User: A leucine in a loop of the intracellular proteinase inhibitor from Halobacterium stands out at this site, with the helix and strand of a 64-residue minibinder gathered around it.

The target is: MLDASVTASVVDGDLELAFTVRNTGDEPVECSFRDGQRVDAVAERDDDSERDADEVWRYGDGRLFSMALGTETIPTGGEATFDATWHDPDPGEYRVRVWLAATDADASAETRVSVA

The starting binder is: RNHFKFTDEVVRENKENIEEMLEMFEEGEVPPGEEIPFRVRLDGRIIRGRISRRALEELLRRVR

The predicted pose of the binder on its target:
């Protein structure tokens, strides 16, 4: 049983995301990945305008990943943290979603963040 | 095939991933003299390439 959370903070002009996946079950969880990408993320503007409904940032776009198969095991009662950074985002209010890029496990979280 | 350009911005955004790929050489997962296959998603397309240890080291030197 995987539970997830995400925190977002602005550090030196970058939006840093920390995505945590917790195994609340009583057996280890093994997550399988097709390549080096562990998480993906999107940001949408979180204002009252519908004209900004499209995503304005996608972590997995333009980013280089090795094509090595991988696994991550989260022990019982354990957790794993994955980082993602949005370099120099424009000021604004955003809704950010992050999810595990595993082929055989689901975990996702959403947060709202203000960039000044 | 498709050309993917390693601008300074791209390298800076991928610094951790490039370092992880270099560790594959150091840990023996990739034989010396071989290249690592990689992929990039651009404009809805997957672009695949190969990159050498030397090329990875040069990219990191550019942004340090």

How do they meet?

Advisor: All structures and binding outcomes here come from computation, not measurement. That leucine is target L64. The binder's first strand pairs with the target backbone at G62, F65 and M67, while its first helix lies against target R63 through S66. This design is the initial baseline.

User: Binder F38, in the first strand, rests against target L64. Is the F38W variant a gain or a loss for binding?

Advisor: A predicted gain, so F38W enters the baseline. Tryptophan touches the same leucine. Its broader ring may cover it better, though no new contact explains the improvement.

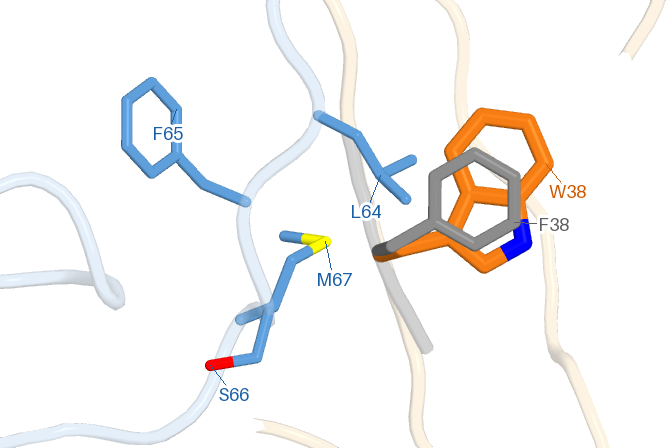
F38W beside target L64, F65, S66 and M67, with the old side chain gray, the new one orange and target residues blue. Each close-up shows one of several predicted models, with close polar atoms joined by dashes; a bond that most other predictions lack is treated as absent in the text.

User: Farther along that strand, L42 only grazes target G62. Should L42I be avoided?

Advisor: Not necessarily; it is predicted to be neutral. Isoleucine also just brushes G62, so its different branching probably matters little. The baseline keeps leucine.

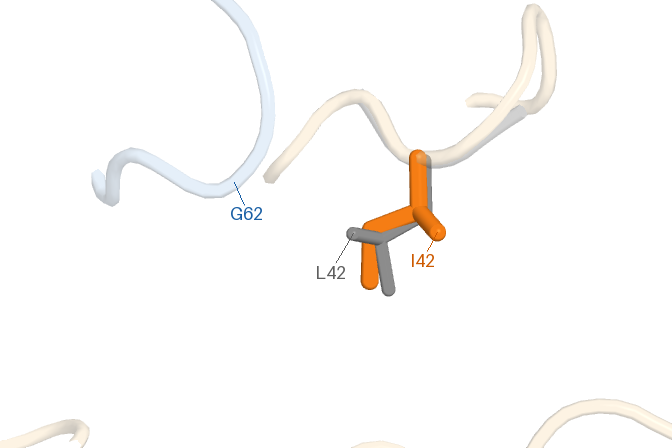
L42I beside target G62.

User: Strand residue V40 sits against target G62 and L64. Is the V40F variant a stronger binder than the baseline?

Advisor: No, it is predicted to be weaker. Phenylalanine adds contact with target R63, but binder R41 loses its salt bridge to target D40, and binder D43 comes near the similarly charged target D61. The ring may push the strand out of position.

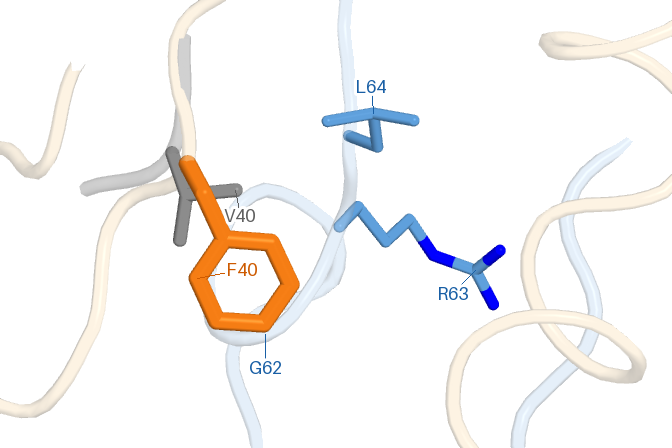
V40F with target G62, R63 and L64.

User: Helix residue M21 touches target S66. Strand residue R39 forms a salt bridge with target D35, hydrogen-bonds to Q37 and lies against F65 and M67. M21E together with R39E would impair recognition. True?

Advisor: True, and severely, in the prediction: no reliable bound arrangement emerges. Glutamate at 39 could repel target D35, but the effects of the two replacements cannot be separated.

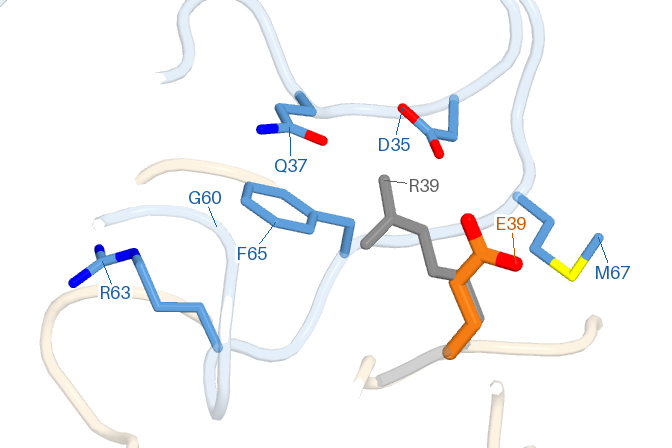
R39E with target D35, Q37, G60, R63, F65 and M67.

User: On the strand, V40 meets target G62 and L64, and L42 skims G62. Does V40Y with L42M bring a gain or a loss?

Advisor: A loss, as modelled. Tyrosine adds target R63 to its contacts, methionine finds no lasting partner, and binder N14 gains a hydrogen bond to the target G62 backbone. The resemblance to V40F suggests that an aromatic ring fits poorly here, although L42M may contribute.

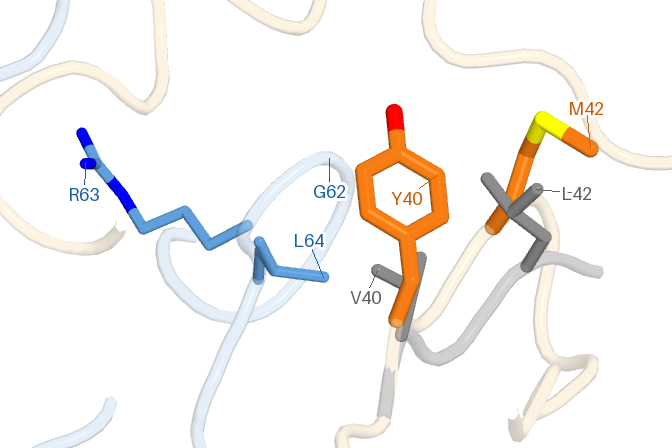
V40Y and L42M with target G62, R63 and L64.

User: In the helix, E13 makes a backbone hydrogen bond to target R63 and touches H87, while M21 meets target S66. Should E13H with M21Y be avoided?

Advisor: Yes, predicted binding drops sharply, and the binder cannot be placed with confidence. A rigid tyrosine might crowd the target loop where methionine can bend, but either replacement could be responsible.

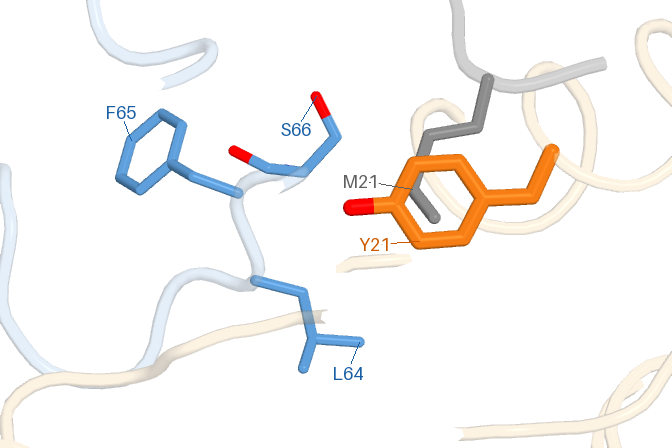
M21Y with target L64, F65 and S66.

User: Helix residue N14 lies against target R63 and L64 and hydrogen-bonds to the L64 backbone. Does N14S bind more strongly than the baseline?

Advisor: Yes, far more strongly by prediction, and it joins F38W in the baseline. Serine keeps both the bond and the packing with L64. Binder V10 now meets target G62, binder E13 forms a salt bridge with target R63, and binder E16 hydrogen-bonds to target H87. Binder N17 gives up its bond to the L64 backbone, and binder R48 leaves target M67. The smaller side chain probably lets the helix settle more snugly.

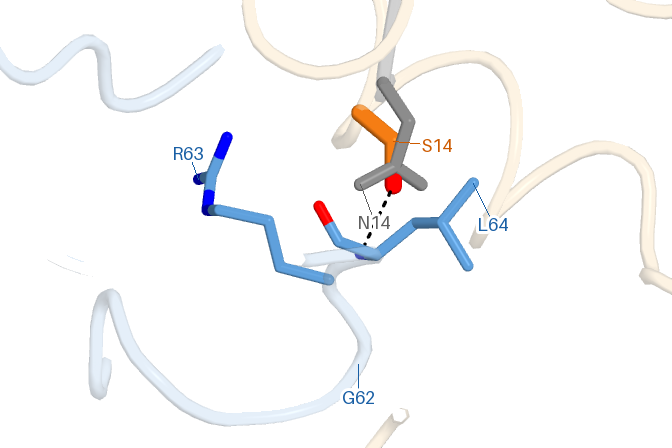
N14S with target G62, R63 and L64.

User: Strand residue R41 forms salt bridges with target D40 and D61, sits near positively charged R58 and pairs with the G62 backbone. R41S would impair recognition. True?

Advisor: True, recognition is expected to suffer. Serine keeps only the backbone pairing, and binder N17 loses hydrogen bonds to target Y59 and R63. The salt bridges apparently outweigh any repulsion from R58.

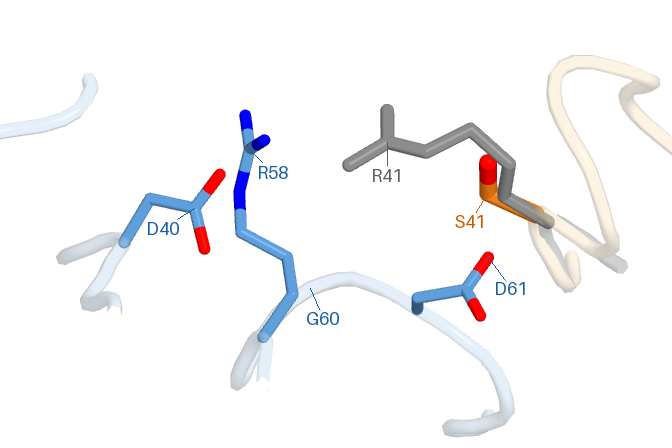
R41S with target D40, R58, G60 and D61.

User: In the helix, E13 bonds to target R63 and touches H87, while N17 hydrogen-bonds to target Y59 and R63. Is E13N with N17K a gain or a loss?

Advisor: A computed gain, and both carry forward. Binder N13 lacks the salt bridge but keeps its backbone bond to R63, rests against it and hydrogen-bonds to the target G62 backbone. Binder K17 bonds to the target G36 backbone and lies along F65. Target H87 trades its bond with binder E16 for contact with binder R12. The new bonds to backbone may explain the gain, but neither replacement earns the credit alone.

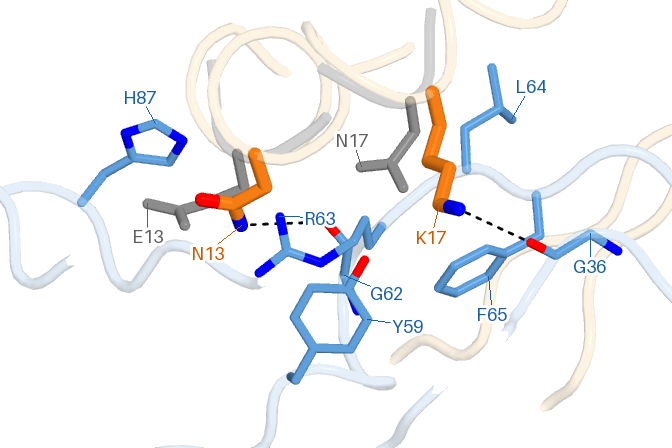
E13N and N17K with target G36, Y59, G62, R63, L64, F65 and H87.

User: Helix residue S14 touches target L64 and bonds to its backbone. Is S14D a replacement to avoid?

Advisor: Yes, modelled binding falls steeply. Aspartate keeps those contacts and adds a salt bridge to target R63, and binder R48 regains target M67. However, binder V10 and N13 lose their hold on target G62, and N13 stops packing against R63. A larger, charged group probably unseats its neighbors, costing more than the salt bridge returns.

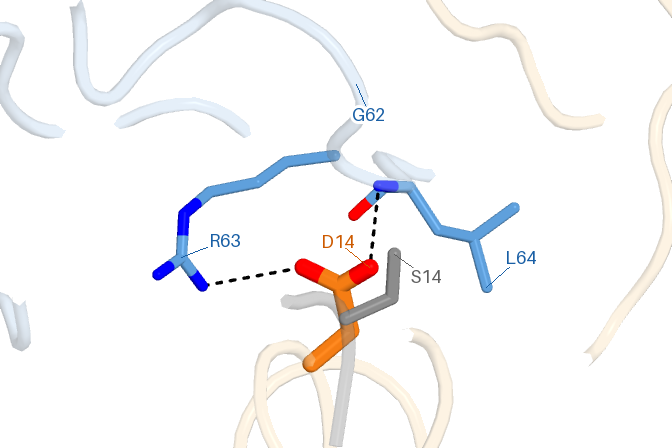
S14D with target G62, R63 and L64.

User: V10, in the helix, rests on target G62. Is the V10T variant stronger than the baseline?

Advisor: No, the predictions are about equal, so valine stays. The similarly shaped but more polar threonine only grazes G62, suggesting that this contact alone contributes little.

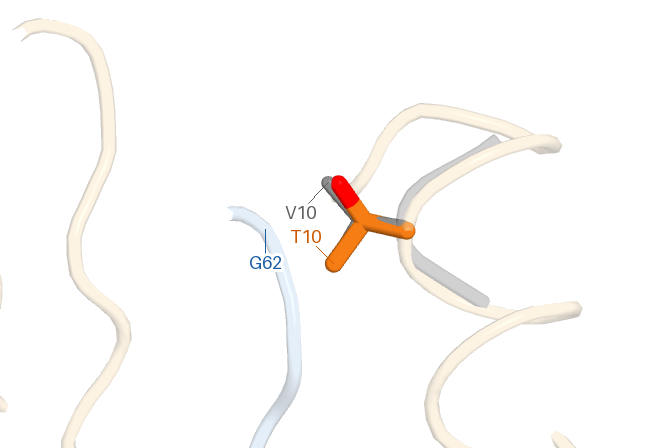
V10T beside target G62.

User: Binder S14 bonds to the target L64 backbone, and binder R39 engages target D35, Q37, F65 and M67. Is it true that S14A with R39H would impair recognition?

Advisor: Yes, the predicted loss is large, leaving no dependable picture of the complex. Alanine lacks serine's hydroxyl, and histidine is shorter than arginine and mostly uncharged. Either change, or both, could be the cause.

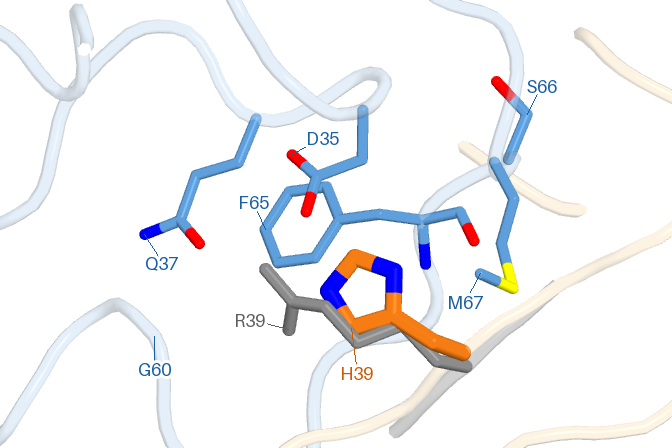
R39H with target D35, Q37, G60, F65, S66 and M67.

User: Helix residue N13 hydrogen-bonds to target G62 and R63 and leans on R63. Is N13T a gain or a loss?

Advisor: A predicted loss. Threonine keeps the hydrogen bonds but not the packing against R63, so its short, branched shape seems a poorer fit.

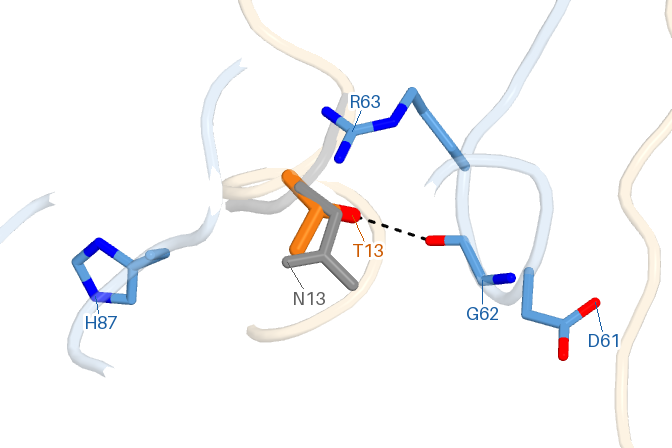
N13T with target D61, G62, R63 and H87.

User: Given that binder S14 sits against target L64 and bonds to its backbone, should S14F be avoided?

Advisor: Yes, computed binding is far weaker, with no trustworthy placement of the binder. Phenylalanine cannot make serine's hydrogen bond and is probably too bulky, consistent with serine also outperforming asparagine and aspartate.

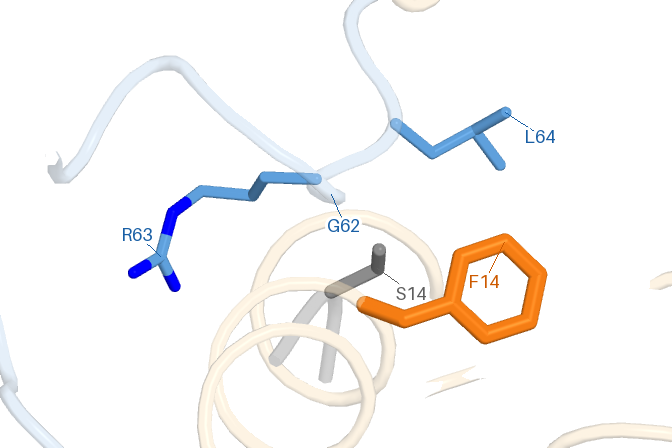
S14F laid onto the earlier design's pose, with target G62, R63 and L64.

User: Helix residue K17 bonds to the target G36 backbone and lies along F65. Does K17E bind more strongly than the baseline?

Advisor: No, weaker binding is expected. Glutamate hydrogen-bonds to target Y59 and touches R63, L64 and F65, but the G36 bond disappears, as does binder N13's packing against R63. Lysine's reach and ability to donate a hydrogen bond to a backbone carbonyl likely suit this spot better.

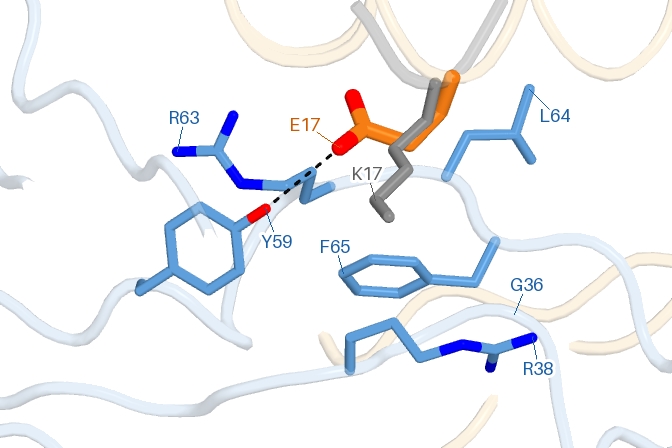
K17E with target G36, R38, Y59, R63, L64 and F65.

User: Helix residue E16 just brushes target T85. E16N would impair recognition. True?

Advisor: Not true; predicted recognition holds steady, and the baseline stands. Asparagine makes no persistent target contact, so the position appears peripheral.

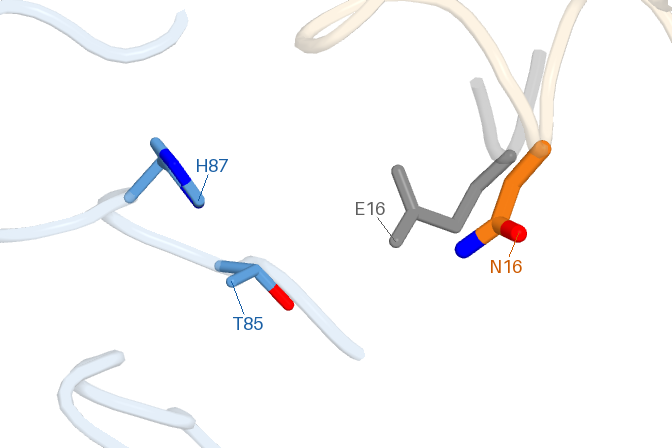
E16N with target T85 and H87.

User: Back at binder V10, which touches target G62, is V10M a gain or a loss?

Advisor: Neither, by prediction, so valine remains. Methionine still meets G62, while binder N13 loses its bond to that residue's backbone at no evident net cost. As with threonine, position 10 seems tolerant.

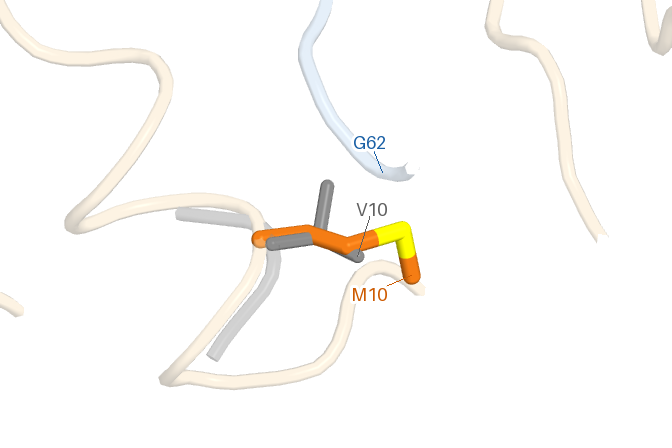
V10M beside target G62.

User: Which design comes out best overall?

Advisor: The one carrying E13N, N14S, N17K and F38W. It is predicted to bind far better than the start, with a confidently modelled interface.

Its sequence is: RNHFKFTDEVVRNSKEKIEEMLEMFEEGEVPPGEEIPWRVRLDGRIIRGRISRRALEELLRRVR

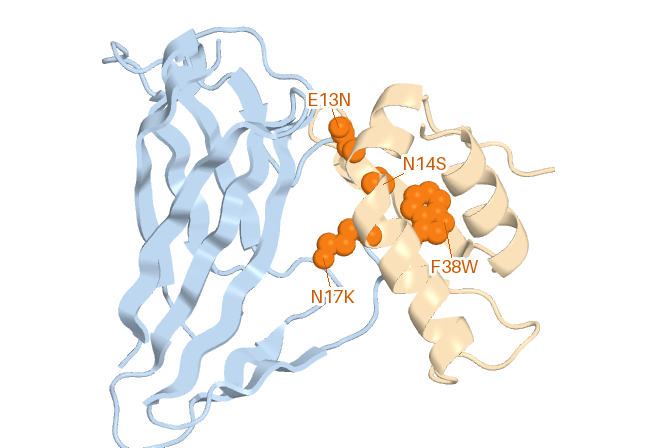
The final complex, with the target pale blue, the binder pale orange and side chains that differ from the start as orange spheres.

User: What does this target want from a binder?

Advisor: The predictions favor a strand paired with the target loop's backbone and a helix fitted closely around target L64. On the strand, they favor tryptophan at 38 against that leucine, compact valine at 40, and arginine at 41 for target D40 and D61. Arginine at 39, facing target D35, also looks worth keeping, though that evidence comes only from paired replacements.

On the helix, they favor a small hydrogen-bonding serine at 14, with asparagine at 13 and lysine at 17 reaching the target backbone. Binder positions 10, 16 and 42 tolerate the single replacements tried.

They disfavor aspartate or a bulky ring at 14, aromatics at 40, threonine at 13, glutamate at 17 and loss of the long positive side chain at 41. An added contact seems to help little when it costs neighboring residues theirs.